Substitutions in a Nanobody Designed Against a Streptomyces Phosphopantetheine-Binding Protein

The target is a Streptomyces phosphopantetheine-binding protein, or possibly one domain of it: MSEPVDASMDTTDIENVVVQIWQSLLGLDGIGPDDNFFLLGGRSLTAMRVVTQVRDQIGVPVKLADIFRAPELRSFAELLGKRIAEHEQVVPRDSK

The starting nanobody is: QVQLQESGGGLVQAGGSLRLSCAASERISGRYSMGWFRQGPGKEREFAAAISRSGSTTYYADSVKGRFTISRDNDKNTVYLQMNSLKPDDTAVYYCAALRLLVSGNSDLEKFVRYWGQGTQVTVSS

Computed backbone of the complex, before any changes:
């Protein structure tokens, strides 16, 4: 019997975190997975705040460019999911 | 290998205070949001408190809000739970946990735990 192992998050869980962050920073309700950050009124300053909050709450590398590249909520959440999986499988080295 | 190690548990009288510590390995410290969970006799393990990586965001279960304070010192790779005004119902094994993500305190955060500590017993006598 194989042990139940889940190295990746449910996409819905990550989407819920992103919805919470975007709604708080944009001052909106009812953000859905197909909504575009910039079409909702997001600008560069608010995008920088999203990046900061994501780093604090999730702890994966993310840059401002990532929001521009994946501006829809679901696409951004998918990008974060890949970063979480990679982060947990990182080859060790703080050799500096 | 030990990733998270709790300490500071013990026996305390109702109304008393106790401070739990959780030493995290350097690999974990600063990379994860952290939380405390507890499991009382014959009960399901439940969320108690959580703190973001920087310490700027904290969440508490309603049952401990106002009495417990979570904090962290990233320079010492340590997370703390200050427990005041303790009640017999606070008797439990307390677990430190590293969280893959931190979301509002109304969510079931246990599903996001990446690493668990070994647990430390807190017993509150009447």
């Amino acid at each position: 019997m194989s042990e139940p192992v889940d190295a990746s998050m449910d996409t819905t869980d990550i989407e819920n975190v992103v919805v919470q962050i975007w709604q708080s920073l944009l001052g909106l309700d009812g953000i859905g997975p197909d909504d575009n950050f910039f079409l909702l009124g997001g600008r560069s300053l608010t995008a920088m705040r999203v990046v900061t909050q994501v780093r604090d709450q999730i702890g994966v590398p993310v840059k401002l460019a990532d929001i521009f590249r994946a501006p829809e909520l679901r696409s951004f959440a998918e990008l974060l999911g890949k970063r979480i999986a990679e982060h947990e499988q990182v080859v060790p080295r703080d050799s500096k | 290998q030990v990733q998270l190690q709790e300490s500071g548990g013990g026996l305390v009288q109702a109304g008393g205070s106790l401070r739990l510590s959780c030493a995290a390995s350097e690999r974990i410290s600063g990379r994860y949001s952290m939380g405390w969970f507890r499991q009382g006799p014959g009960k399901e393990r439940e969320f108690a408190a959580a703190i973001s990586r920087s310490g700027s965001t904290t969440y508490y279960a309603d049952s401990v809000k106002g009495r417990f304070t979570i904090s962290r010192d990233n320079d010492k790779n340590t997370v703390y739970l200050q427990m005041n005004s303790l009640k017999p119902d606070d008797t439990a094994v307390y677990y430190c946990a590293a969280l893959r993500l931190l979301v509002s305190g109304n969510s079931d955060l246990e599903k996001f735990v990446r690493y668990w500590g070994q647990g430390t017993q807190v017993t509150v006598s009447s």

The site combines helical target residues, including D13, V17, Q20, D56, Q57 and E88, with a loop bearing D6 and M9. The nanobody's CDR2 hydrogen-bonds to target D56, while its CDR3 lies across M9, V17 and Q57 and forms salt bridges with D13 and E88. All structures and binding effects described here are inferred by computation, not observed in experiments.

Residues are numbered sequentially along each chain, not by an antibody scheme. Every substitution is in the nanobody, and each mutant is compared with the reference, the best design up to that point.

1. F112N ranks worse than the starting design. In CDR3, F112 rests against target M9 and D13, whereas the smaller, polar asparagine hardly reaches either, and the nanobody shifts. Lost cover over the methionine is a likely cost.

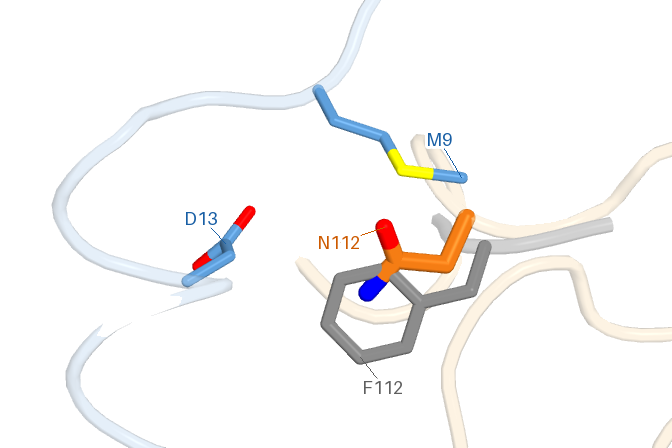
F112N beside target M9 and D13, with the old side chain gray, the new one orange and target residues blue. Only one of the repeated predictions is pictured each time, with dashes for its possible hydrogen bonds; the text counts only contacts that most of the models share.

2. L101S is a far poorer predicted binder. This CDR3 leucine lies against target M9 and V17, and with serine the complex cannot be modelled reliably. A small hydroxyl side chain probably leaves this nonpolar patch unfilled.

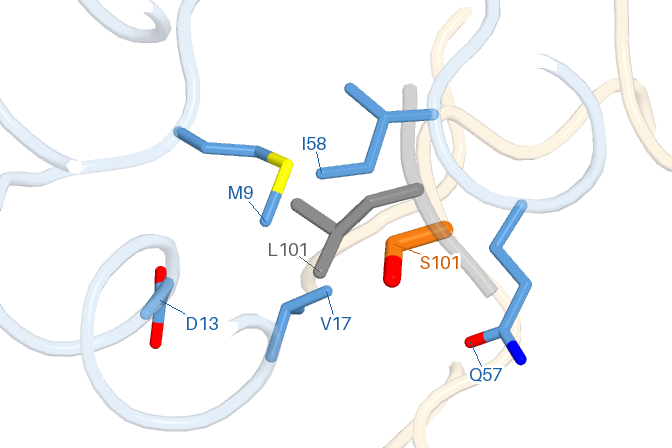
L101S with target M9, D13, V17, Q57 and I58.

3. R100Y/F112Y is predicted to be neutral, so the reference stands. In CDR3, R100 gives up a salt bridge to target E88 and a hydrogen bond to the D6 backbone; in a shifted pose, its replacement leans on I84 and E88. Nanobody Y112 leaves target M9 but hydrogen-bonds to D13. Gains may offset losses, although the effects of the two substitutions cannot be separated.

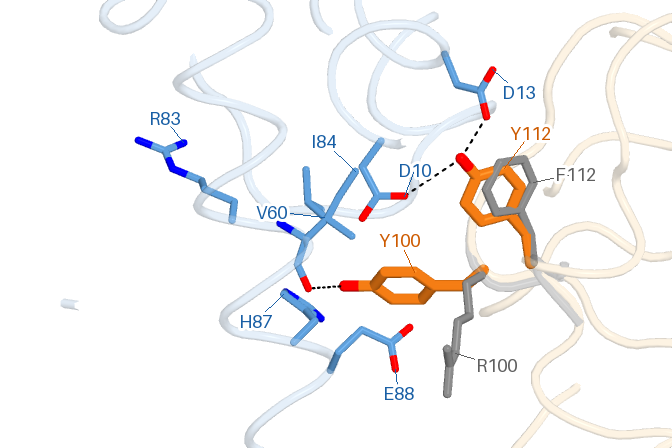
R100Y/F112Y, with the old binder laid onto the new pose, near target D13, I84 and E88.

4. F112R ranks far worse. Arginine might seem a natural partner for target D13, but no dependable pose emerges. A flexible, charged chain is presumably a poor substitute for the ring that covers target M9.

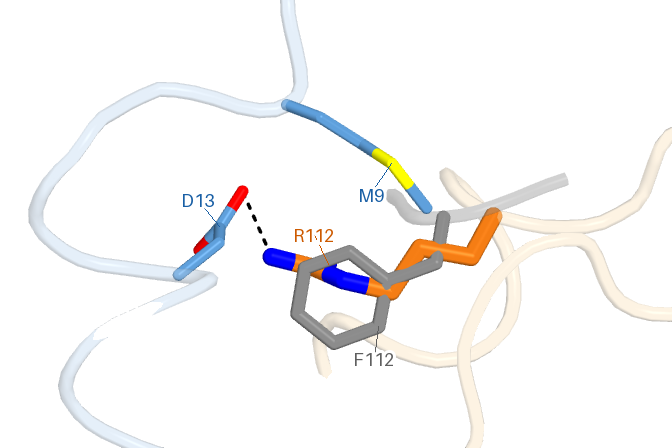
F112R with target M9 and D13.

5. S52T is inferior by the score. Both serine and threonine at this CDR2 position hydrogen-bond to target D56, although the neighboring nanobody R53 stops resting against target R55. The added methyl group may crowd the loop, but the contacts offer no clear explanation.

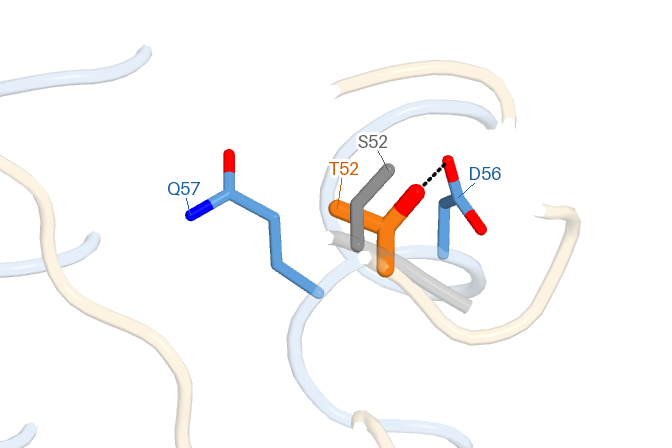
S52T with target D56 and Q57.

6. F112L is predicted to be deleterious. Leucine keeps the nonpolar character of the ring that meets target M9 and D13, yet the mutant has no reliable pose. Hydrophobicity alone seems insufficient here, and the size or flat shape of the ring may matter.

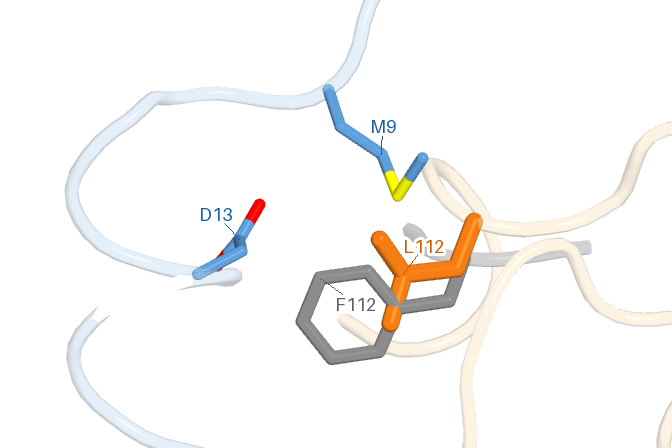
F112L with target M9 and D13.

7. R100G ranks worse. Glycine forfeits the arginine's salt bridge to target E88, its hydrogen bond to the D6 backbone and most of its contact with M9. Since a tyrosine-containing mutant held level, bulk may count here as well as charge; glycine may also loosen CDR3.

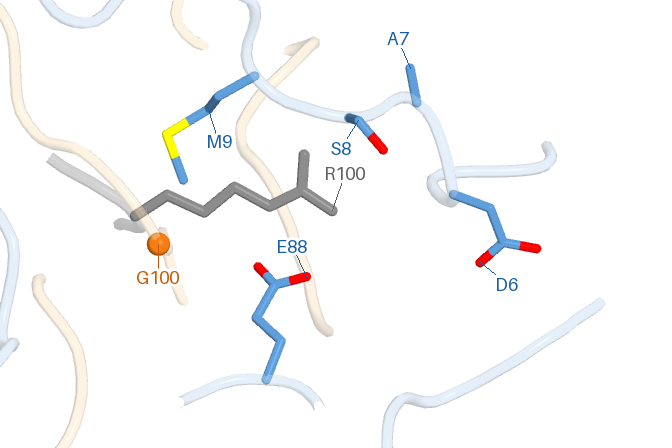
R100G with target D6, M9 and E88.

8. R114N is a poorer predicted binder. Near the end of CDR3, arginine lies against target E88, while the shorter asparagine only grazes V91 and P92. A hydrogen bond from nanobody R31 to target H87 also disappears. Reduced reach at the edge of the site is a plausible cause.

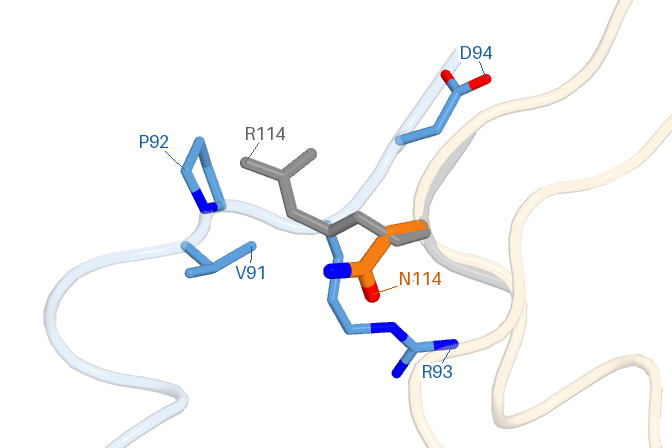
R114N, with the old binder laid onto the new pose, near target V91, P92, R93 and D94.

9. L101Y ranks better and becomes the reference. In a shifted pose, tyrosine keeps the leucine's contact with target M9, trades V17 for I58 and hydrogen-bonds to E88. Nanobody V103 now touches target M9 too. Tyrosine seems suited to this spot because its ring covers nonpolar surface while its hydroxyl reaches a carboxylate, a combination that neither leucine nor serine offers.

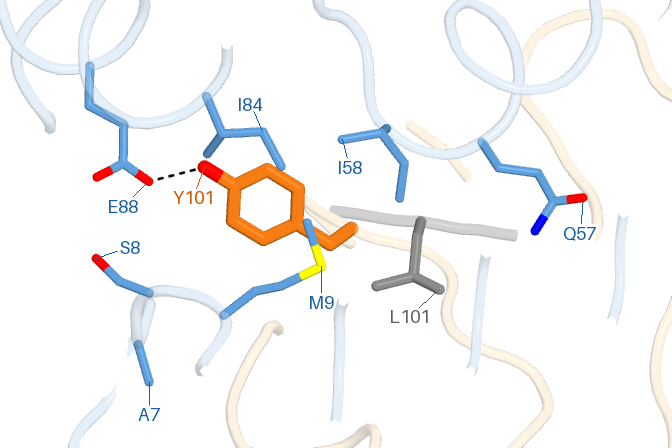
L101Y with target M9, I58, I84 and E88.

10. S33E/S104A is far inferior by the score. In the reference, S33 of CDR1 sits just at the edge of target D56 and Q57, and S104 of CDR3 touches target Q20. The mutant yields no trustworthy pose. Glutamate could be repelled by target D56, but the alanine may contribute as well.

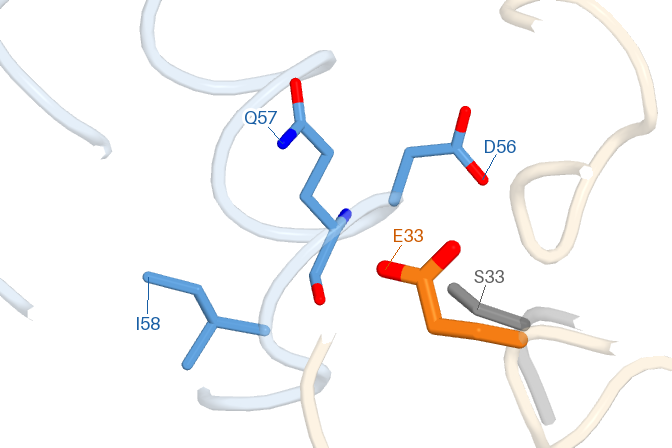
S33E with target D56, Q57 and I58.

11. L102Q/F112M is predicted to be strongly deleterious. In CDR3, L102 lies along target Q57 and hydrogen-bonds to it through the main chain, while F112 now covers target A7, M9 and D13. With both replaced, the placement of the nanobody is uncertain. Loss of the ring fits the earlier results at 112, though this pair does not isolate it.

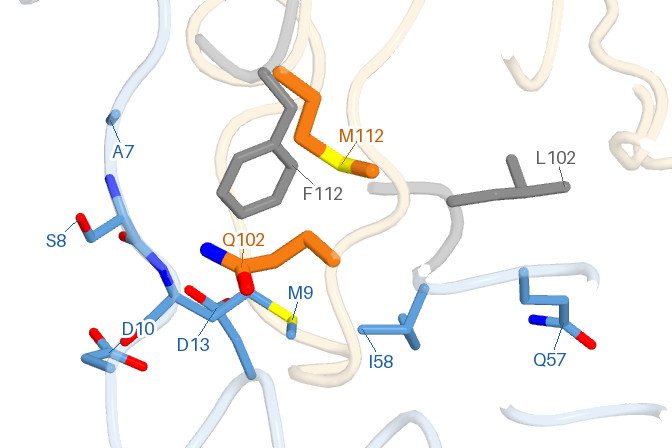
L102Q/F112M, laid onto the earlier design's pose, with target A7, M9, D13 and Q57.

12. S56Y/L102N ranks far worse. In CDR2, S56 loses its hydrogen bond to target D56, and the tyrosine settles against target Q53 instead. Nanobody N102 retains backbone-to-backbone bonding with target Q57 but lacks the leucine's packing. Either change could be responsible, since each weakens the hold on the same helix end.

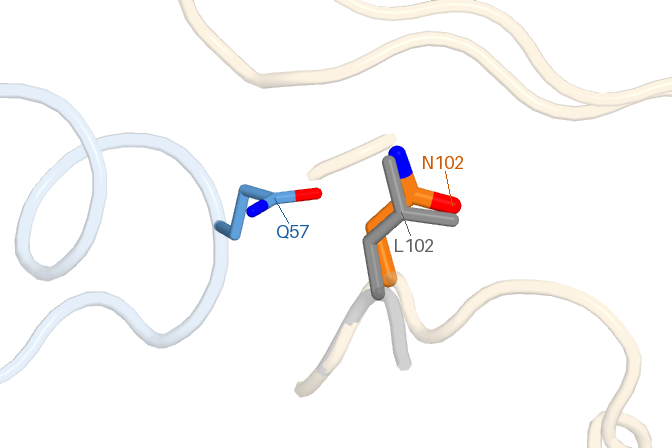
L102N with target Q57.

13. Y101H/F112H is a poorer predicted binder. Nanobody H101 preserves the tyrosine's contacts with target M9, I58 and E88, and adds a hydrogen bond to the I58 backbone. Nanobody H112 touches target M9 but no longer A7 or D13, and the adjacent K111 loses its main-chain bonds to target D6 and A7. The smaller rings may support this target loop less well, though neither can be blamed alone.

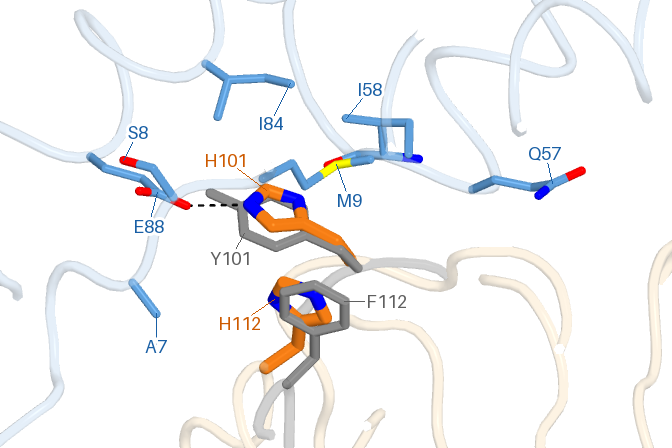
Y101H/F112H with target A7, M9, I58 and E88.

14. T57I is predicted to be beneficial and joins L101Y in the reference. The CDR2 threonine only skirts target Q53, D56 and Q57, whereas isoleucine makes contact with Q53. A larger nonpolar group probably fits better against the glutamine's methylene groups.

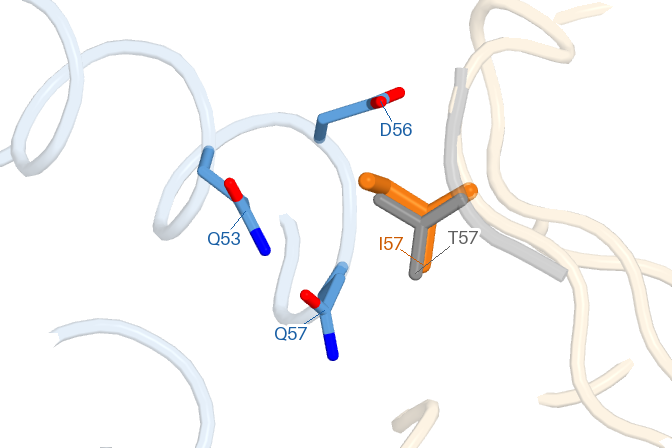
T57I with target Q53, D56 and Q57.

15. S104L/Y115N is superior by the score, and both substitutions are carried forward. Like serine, L104 touches target Q20, perhaps covering more of it. At the end of CDR3, Y115 is only marginally in contact with target D94, as N115 is with P4. The contacts change too little to explain the gain or to assign it to either substitution.

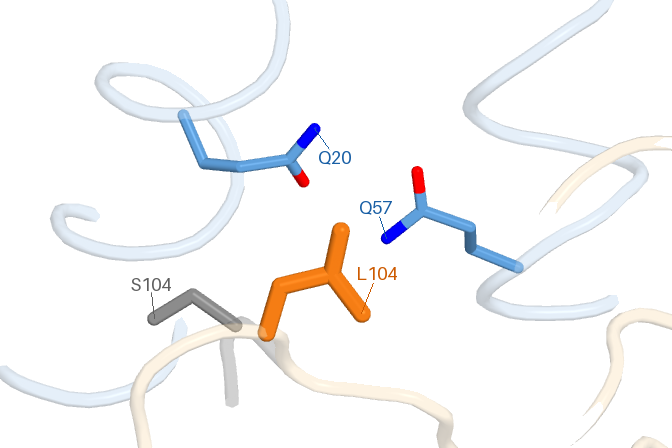
S104L with target Q20 and Q57.

16. S52Y ranks far worse. The serine nestles against target D56 and hydrogen-bonds to it, and with tyrosine no convincing pose is found. Together with the threonine result, this suggests that there is little room for anything larger than serine.

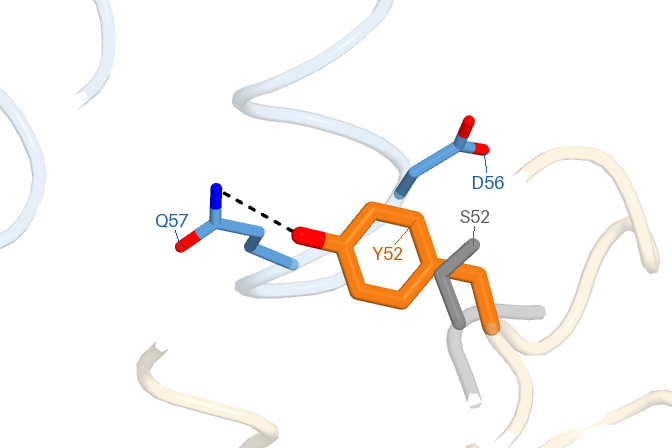
S52Y with target D56 and Q57.

17. R114H ranks about level with the reference and is not kept. By this stage R114 lies against target D6; histidine maintains that contact and adds a hydrogen bond. Arginine's charge thus seems dispensable in this pose, and the extra bond brings no evident advantage.

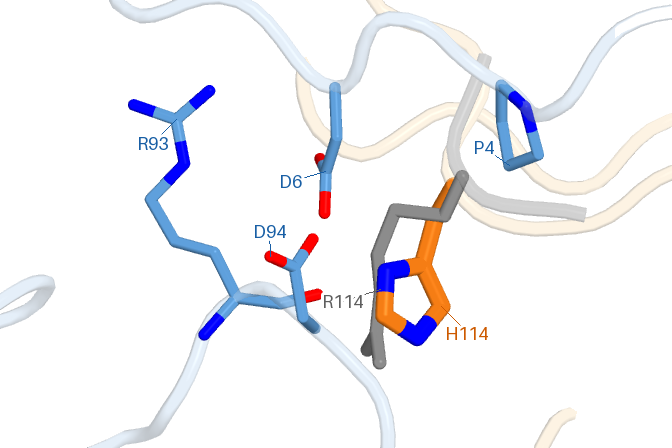
R114H with target P4, D6, R93 and D94.

18. I57L is predicted to be neutral, and isoleucine stays. In the current reference, I57 only brushes target Q53, D56 and Q57, while leucine rests against Q57. Either nonpolar isomer seems to serve, so the earlier gain over threonine may not depend on the particular contact with target Q53.

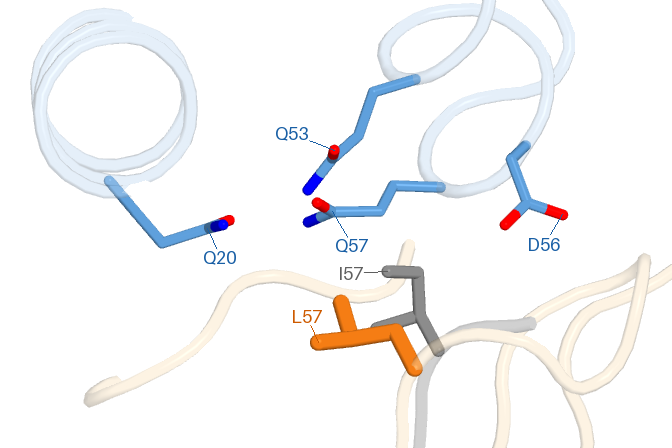
I57L with target Q53, D56 and Q57.

19. L102Q is inferior by the score. Glutamine keeps both the main-chain hydrogen bonds and the packing with target Q57, so the contacts do not account for the decline; burying a polar amide may be costly. The penalty is milder than that of L102Q/F112M, hinting that methionine contributed there, although the references differ.

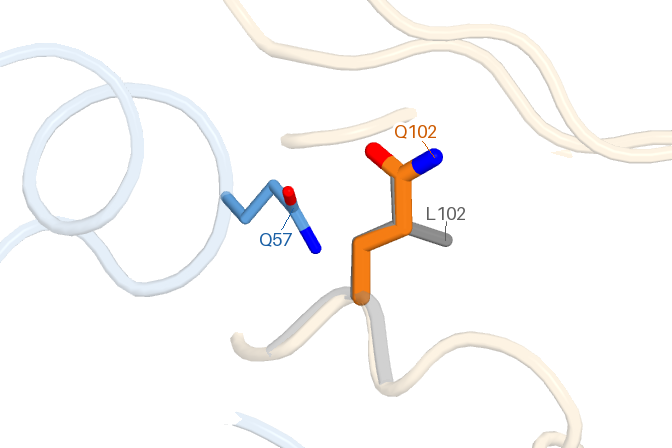
L102Q with target Q57.

The best design overall is T57I/L101Y/S104L/Y115N, which ranks far better than the start and has a confidently predicted interface: QVQLQESGGGLVQAGGSLRLSCAASERISGRYSMGWFRQGPGKEREFAAAISRSGSITYYADSVKGRFTISRDNDKNTVYLQMNSLKPDDTAVYYCAALRYLVLGNSDLEKFVRNWGQGTQVTVSS

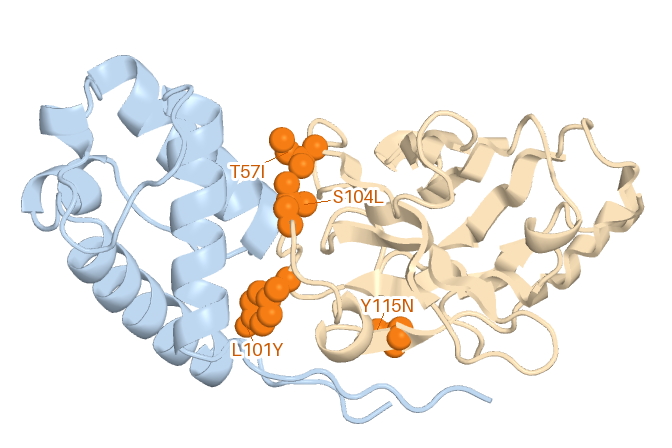
The whole final complex, with the target pale blue, the nanobody pale orange and the side chains that differ from the start as orange spheres.

Against this target, the predictions favor a CDR3 that covers the surface around M9 with aromatic rings. Nanobody position 101 does best with tyrosine, which spans target M9 and I58 and hydrogen-bonds to E88. Position 112 favors phenylalanine over target A7 and M9, with tyrosine tolerated in a double mutant. Between them, L102 lies along target Q57, V103 meets V17, L104 meets Q20, and K111 forms a salt bridge with D13. The main chain of nanobody K111 and V113 also pairs with the target's D6–A7 segment.

In CDR2, the favored arrangement surrounds target D56 with small hydrogen-bonding side chains, the serines at 52, 54 and 56, supported by the R53 backbone. Position 57 accepts isoleucine or leucine. Elsewhere, position 100 appears to need a substantial side chain, and 114 accepts arginine or histidine, whereas asparagine fared worse in the starting pose.

The predictions argue against enlarging S52, shrinking 100 or 101 to a very small residue, putting a polar amide at 102, or giving up the aromatic ring at 112. Glutamate at 33 and tyrosine at 56 are also suspect, although each was tried only alongside another substitution.